Reshaping a nanobody against the Apple domain of plasma kallikrein

The target is an Apple domain of human plasma kallikrein: CHSKIYPGVDFGGEELNVTFVKGVNVCQETCTKMIRCQFFTYSLLPEDCKEEKCKCFLRLSMDGSPTRIAYGTQGSSGYSLRLC

The starting binder is a 121-residue nanobody: QWQLVESGGGLVQAGGSLRLSCTASGFTLSNYSNAWYRQTAGNEREWVAFINRGGSTKYAKSVKGRFTISRDNAKNTVYLQMNSLKPEDTAVYYCATIDRKGSSDPARVYWGQGTPVTVSS

Folding the sequences together gives this model.
Amino acid sequence: CHSKIYPGVDFGGEELNVTFVKGVNVCQETCTKMIRCQFFTYSLLPEDCKEEKCKCFLRLSMDGSPTRIAYGTQGSSGYSLRLC
Amino acid sequence: QWQLVESGGGLVQAGGSLRLSCTASGFTLSNYSNAWYRQTAGNEREWVAFINRGGSTKYAKSVKGRFTISRDNAKNTVYLQMNSLKPEDTAVYYCATIDRKGSSDPARVYWGQGTPVTVSS
């Protein structure tokens, strides 16, 4: 069970959806409720935020792991809690 | 190799002005979004000003009306004009370039070394 939120990390993978949500925990909850979502990135980049909400990137890959990872970015990433 | 080099920081009295510069080498700034961030000791970097590829700008509430971001494509340089400076603006200012190739790719942020700004009361 991978419940930890990883600050400063962007988990790349196949896109399922992108939604605007208020907070990283809401982004993780959104991924958890979406059957195919395996991991997510909640972006704090200025281009990804409006008002008090920011983009929640909902993603998957063939083996359930990010296909590419960026460090030192602005935002946080984590995994779906569905398998917990 | 991609580099961002900031300059123009220093000590200034409250109410004064400074212009920060950030010159890129190894890539063309206008192909990406560019931003200025700032950081105080013990805190995370906070976004200050942003300019997209098309030249549209966006500012943090705390600096709107006082700071202006601009880009000179011929000099491959992004600027931050800071007017009506306050002691609260004291920070290390960082230039950033944001590279997101597609929605399936992670966003990569390239940072400069930072330029310190001190605003005395």

The site on the target includes a short helix (P46, E47, D48), strand residues such as D10, E14, E15, F57, R59, R68 and A70, and loop residues such as G13, L45, T73 and Q74. The nanobody meets it mostly through CDR3, with help from CDR1, CDR2 and the framework. Numbering is sequential along each chain, with no antibody scheme applied.

All structures and binding effects here are computed, not measured. Each step makes a change to the incumbent, the best design so far.

Step 1 looks at G102->S, at a CDR3 glycine with no lasting contact with the target. The predicted call is that binding stays about the same, so the starting design remains the incumbent. The serine finds no partner either, which probably explains the tie, although binder R100 gains a salt bridge to target D10.

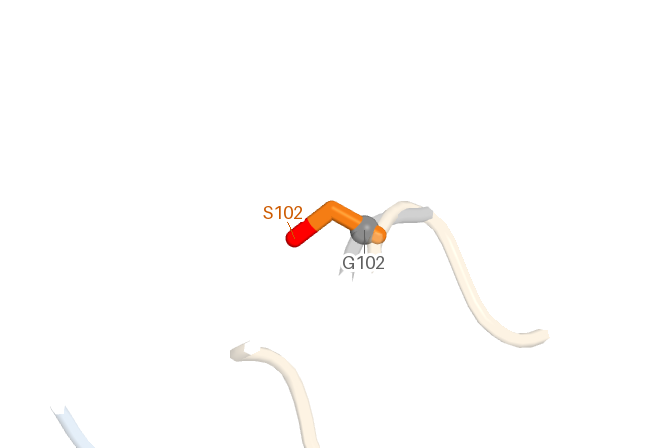
G102->S, with the old side chain gray and the new one orange; target residues are blue in close-ups, but none is near enough to draw here. Dashes in these pictures mark polar contacts in a single prediction; the text goes by what most predictions agree on, which may be fewer bonds.

Step 2 is A107->G in CDR3, where the alanine's backbone hydrogen-bonds to target D10 and T73. The variant is predicted to bind about as strongly, and alanine stays. The glycine holds no stable contact, but the pose shifts and binder K61 picks up a salt bridge to target E52. Gains and losses may roughly cancel.

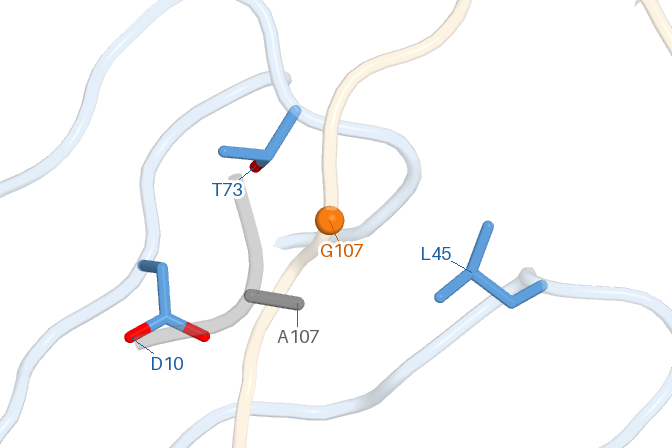
A107->G with target D10, L45 and T73.

Step 3, R108->Y, replaces a CDR3 arginine that sits close to target R68. Basically, the change pushes predicted binding upward, and the variant becomes the incumbent. The tyrosine rests against target A70, and binder D105 gains a backbone hydrogen bond to target R59. The likely benefit is trading repulsion between positive charges for nonpolar contact.

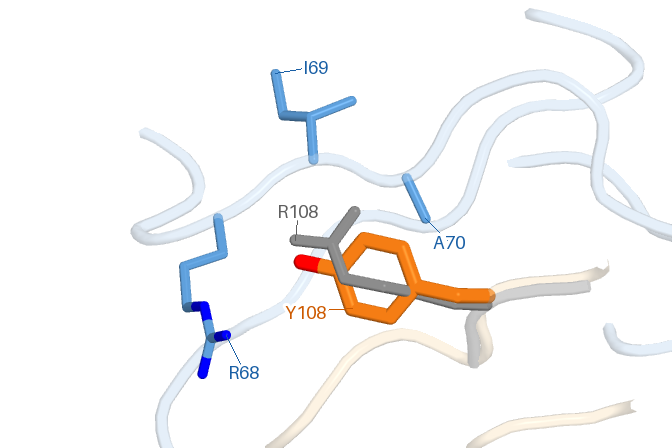
R108->Y with target R68, I69 and A70.

Step 4 is D105->Y. This CDR3 aspartate has that backbone bond to target R59 and a salt bridge with target R68. In the modelled complex, the variant binds far less favorably than the incumbent and is dropped. The tyrosine lies against target R68 but keeps neither interaction, and binder S104 loses its backbone bond to target G13. The ring seems to unsettle the surrounding loop.

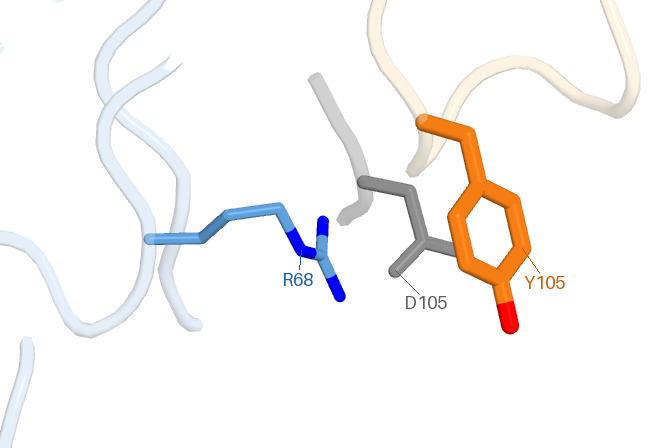
D105->Y beside target R68.

Step 5, P106->F, replaces a CDR3 proline nestled among target D10, G12, R68 and A70. Against this target, the variant is predicted to be a far worse binder, so proline stays. No reliable bound arrangement emerges, leaving no new contacts to read. Phenylalanine may suit neither the space nor the backbone bend that proline provides.

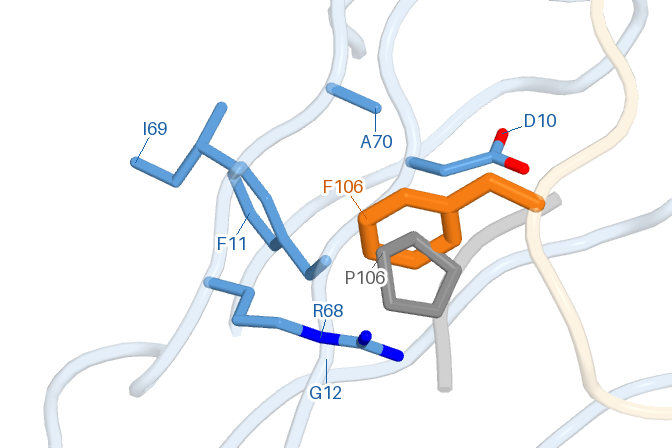
P106->F with target D10, G12, R68, A70 and their neighbors.

Step 6 is S103->V in CDR3. The serine hydrogen-bonds to target E15 and, through its backbone, to target R59. The predicted affinity with valine trails the incumbent's, and the change is discarded. The pose shifts, both bonds disappear, and valine only grazes target F57. Its branched side chain has no hydroxyl to offer the glutamate, which may contribute.

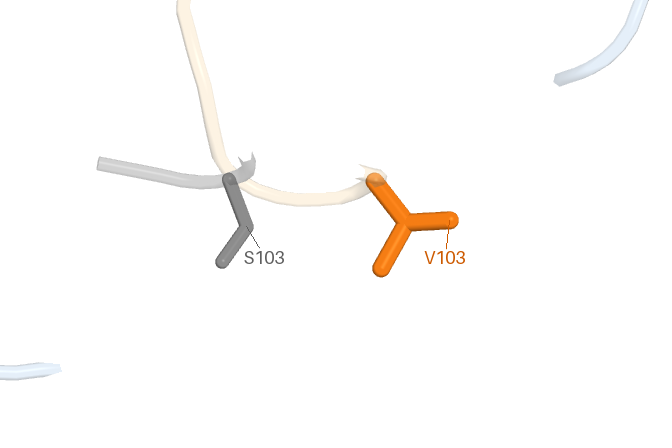
S103->V, with the old binder laid onto the new pose and no target residue near enough to draw.

Step 7 looks at S103->Y, replacing the same serine bonded to target E15 and R59. The predicted call is reduced binding, so serine stays. Tyrosine keeps the backbone bond, lies against target E15 and F57, and hydrogen-bonds to target K55. Binder D105 loses its salt bridge to target R68, but with so much gained, the contacts do not clearly explain the decline.

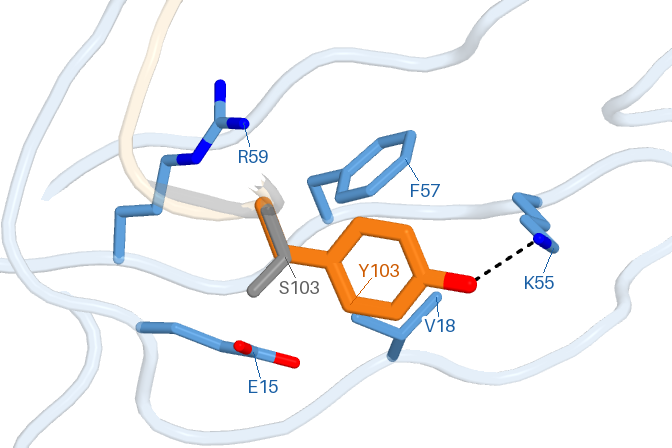
S103->Y with target E15, V18, K55, F57 and R59.

Step 8 moves to CDR1 with S33->N, where the incumbent's serine only brushes target E47. The variant is expected to bind less strongly and is set aside. Asparagine does hydrogen-bond to that glutamate, but binder S103 loses its bonds to target E15 and R59. The local gain seems to come at the expense of CDR3's fit.

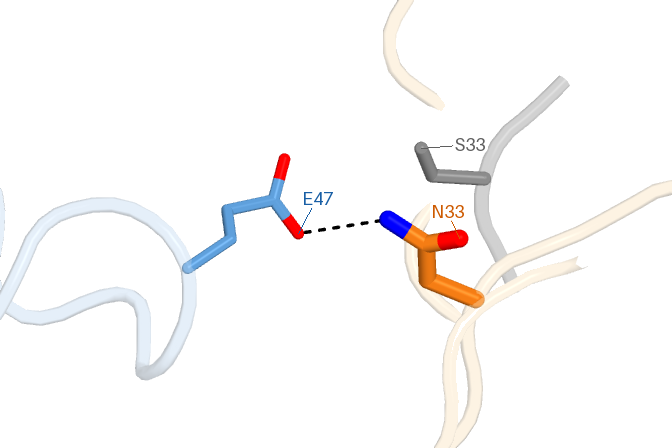
S33->N beside target E47.

Step 9 is S104->N. This CDR3 serine pairs backbone to backbone with target G13 and hydrogen-bonds to the backbone of target E15. In short, the change moves predicted binding upward and joins Y108 in the incumbent. Asparagine keeps both bonds and also settles against target G13 and E14. That closer fit plausibly outweighs the lost hydrogen bond between binder S103 and target E15.

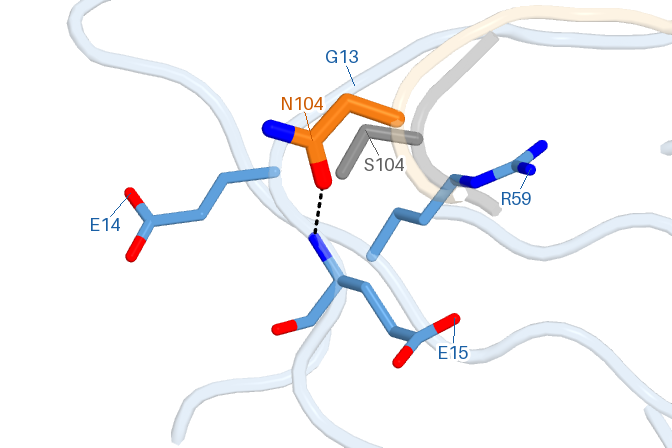
S104->N with target G13, E14, E15 and R59.

Step 10, A107->K, returns to the alanine whose backbone bonds to target D10 and T73. In the modelled complex, the variant binds far less favorably and is dropped. It has no dependable pose. Lysine could in principle pair with a nearby acidic residue, but there may be no room for its length.

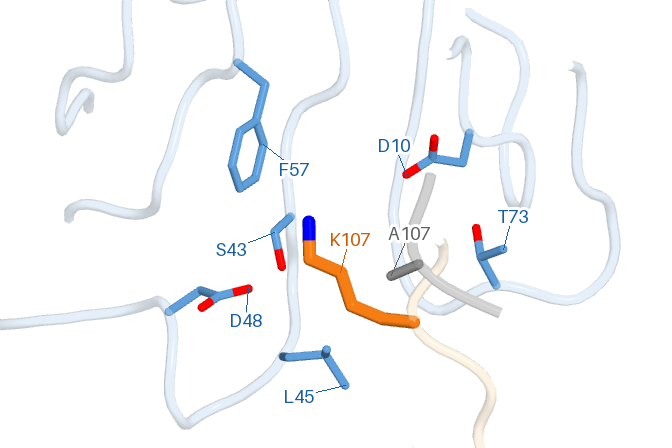
A107->K with target D10, S43, L45, D48, F57 and T73.

Step 11 tries A107->L at the same contact with target D10 and T73. This variant is predicted to be a much worse binder than the incumbent, so alanine stays. Again the nanobody cannot be placed with confidence. Since glycine is tolerated while lysine and leucine are not, size is a likelier problem than charge.

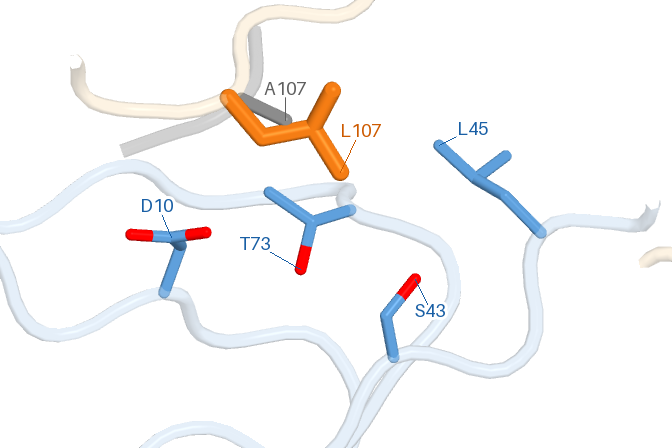
A107->L with target D10, S43, L45 and T73.

Step 12 is P106->Y, at the proline touching target D10, G12, R68 and A70. The computed affinity falls far short of the incumbent's, and the change is discarded. Tyrosine keeps those contacts except with target G12, but binder S103 and N104 lose their backbone bonds to target R59 and G13, respectively. Proline's ring may be holding its neighbors in place.

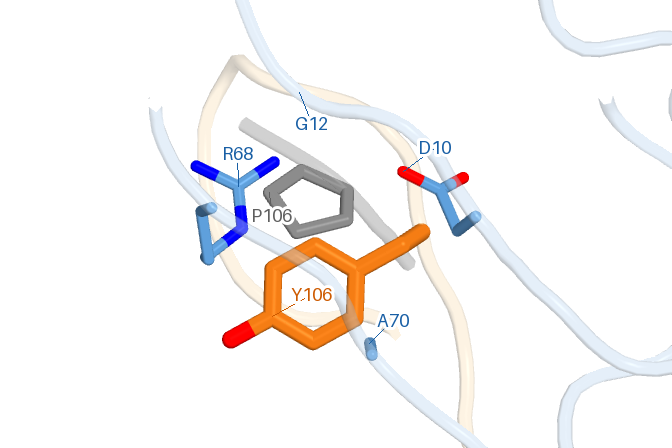
P106->Y with target D10, G12, R68 and A70.

Step 13 looks at R100->V. This CDR3 arginine forms a salt bridge with target D48 and leans on target F57. The predicted call is sharply reduced binding, so arginine stays. No trustworthy pose results. Short, neutral valine cannot make the salt bridge, which suggests that arginine's reach and charge help anchor the loop.

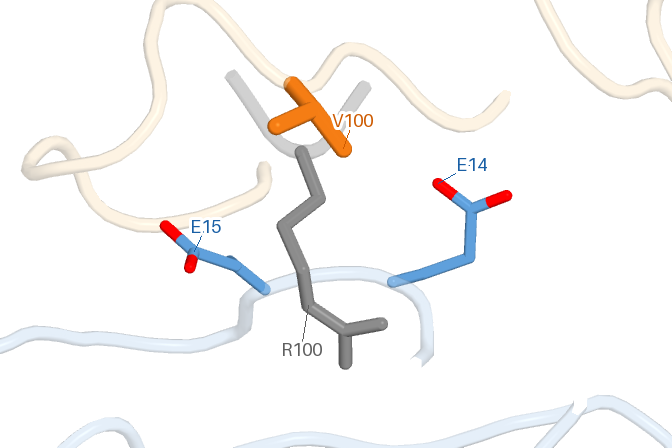
R100->V, with the old binder laid onto the new pose and target E14 and E15 drawn.

Step 14, P106->A, puts a small side chain where proline meets target D10, G12, R68 and A70. The variant is expected to bind much less strongly and is dropped. Alanine touches only target D10, and the same neighboring backbone bonds break as in step 12. Excess bulk cannot explain this, so proline's particular shape and rigidity probably matter.

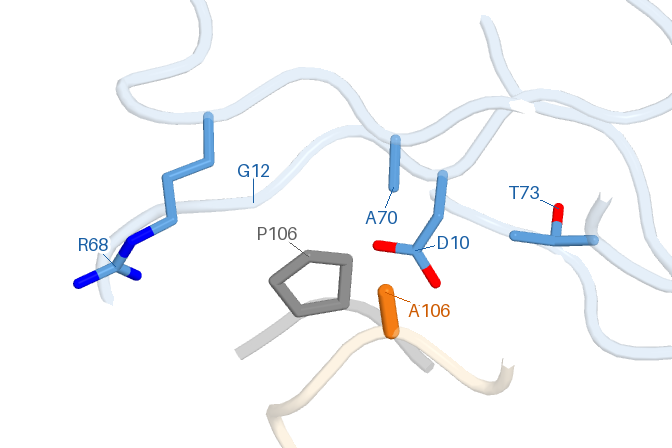
P106->A with target D10, G12, R68, A70 and T73.

Step 15 is N104->R. The asparagine fits against target G13 and E14 and bonds to the backbones of target G13 and E15. Put simply, the change pushes predicted binding downward, and asparagine stays. Arginine keeps the backbone pairing and adds a salt bridge to target E14, but gives up the snug fit and the bond to target E15's backbone. Fit appears to count for more than charge here.

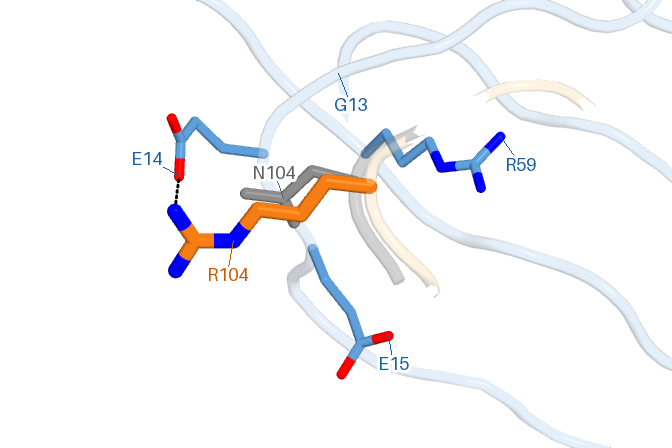
N104->R with target G13, E14, E15 and R59.

Step 16, K58->F, replaces a CDR2 lysine that hydrogen-bonds to the backbones of target P46 and C49. In the modelled complex, the variant binds about as favorably, and the incumbent stands. Phenylalanine makes no persistent contact. The lysine's bonds apparently add little, perhaps because water can stand in for them.

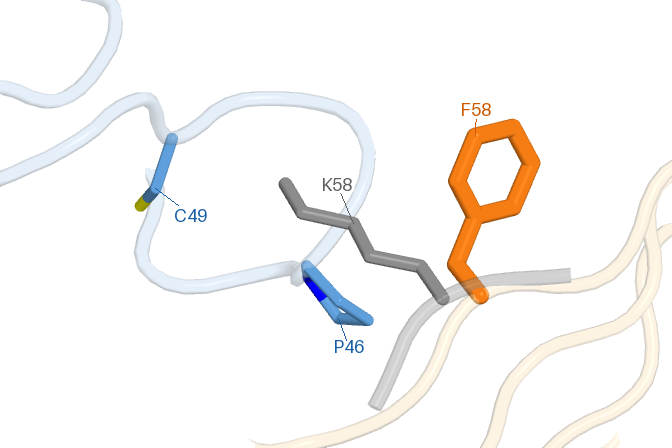
K58->F with target P46 and C49.

Step 17 is F50->K, at a CDR2 ring lying against target P46 and E47. The variant is predicted to be a far worse binder for this target and is discarded. Lysine forms a salt bridge with target E47 but loses target P46, and the pose shifts, breaking CDR3 backbone bonds to target R59 and G13. The flat ring probably helps seat the whole nanobody on the helix.

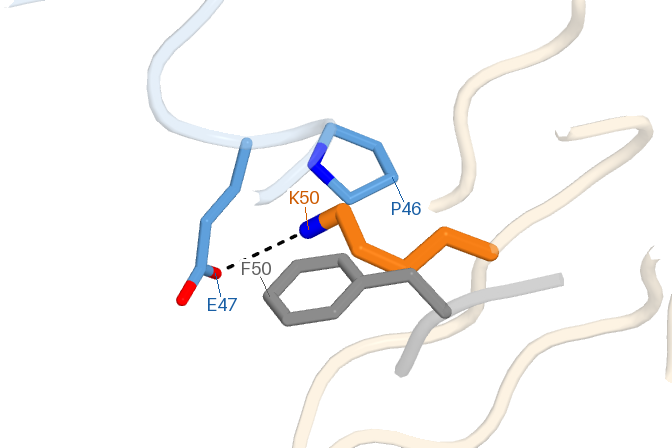
F50->K with target P46 and E47.

Step 18 is D105->W. In this incumbent, the aspartate's only steady contact is its backbone bond to target R59. The predicted affinity with tryptophan exceeds the incumbent's, and the change is kept. Tryptophan preserves that bond and lies against target R68, although binder A107 loses its bond to target T73. Aromatic rings pair well with arginine, but tyrosine also reaches it in step 4, so the difference may lie in keeping the loop's backbone bonds. Binder position 104 also differs between those steps, so the comparison is imperfect.

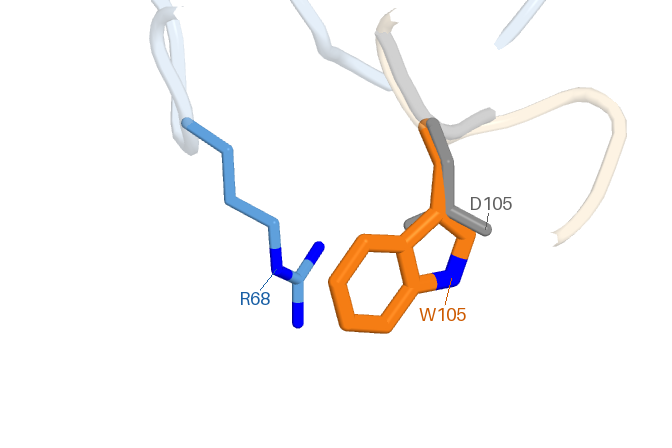
D105->W beside target R68.

Step 19 repeats P106->Y, now beside binder W105, with the proline still touching target D10, G12, R68 and A70. The predicted call is greatly reduced binding, so proline stays. Tyrosine contacts only target D10, and binder S103 and N104 again lose their backbone bonds to target R59 and G13. The loop seems to need proline with either neighbor.

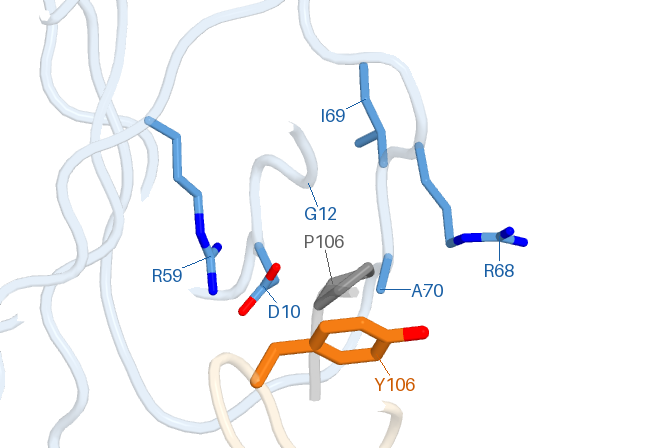
P106->Y with target D10, G12, R59, R68, I69 and A70.

The best design overall carries S104->N/D105->W/R108->Y. It has a confidently modelled interface and is predicted to bind far better than the start.

Its sequence is: QWQLVESGGGLVQAGGSLRLSCTASGFTLSNYSNAWYRQTAGNEREWVAFINRGGSTKYAKSVKGRFTISRDNAKNTVYLQMNSLKPEDTAVYYCATIDRKGSNWPAYVYWGQGTPVTVSS

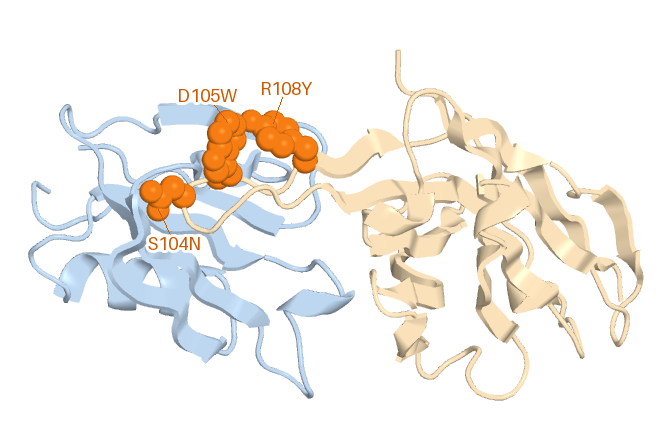
The final complex, with the target pale blue, the binder pale orange and the side chains of S104->N/D105->W/R108->Y as orange spheres.

The predictions favor a binder whose CDR3 keeps its backbone bonded to target G13 and R59. On the binder, that goes with serine at 103, a compact polar asparagine at 104, proline at 106 and a residue as small as alanine or glycine at 107. Near target R68 and A70, they favor tryptophan at binder position 105 and tyrosine at 108. At the target's helix, they favor the long, positive binder R100 against the acidic residues and the aromatic binder F50 against target P46. Binder positions 102 and 58 look more forgiving, on one change each.

They disfavor a positive charge at binder position 108, bulk at 107, every tested replacement of the proline at 106, and new salt bridges or hydrogen bonds that come at the cost of the loop's existing fit.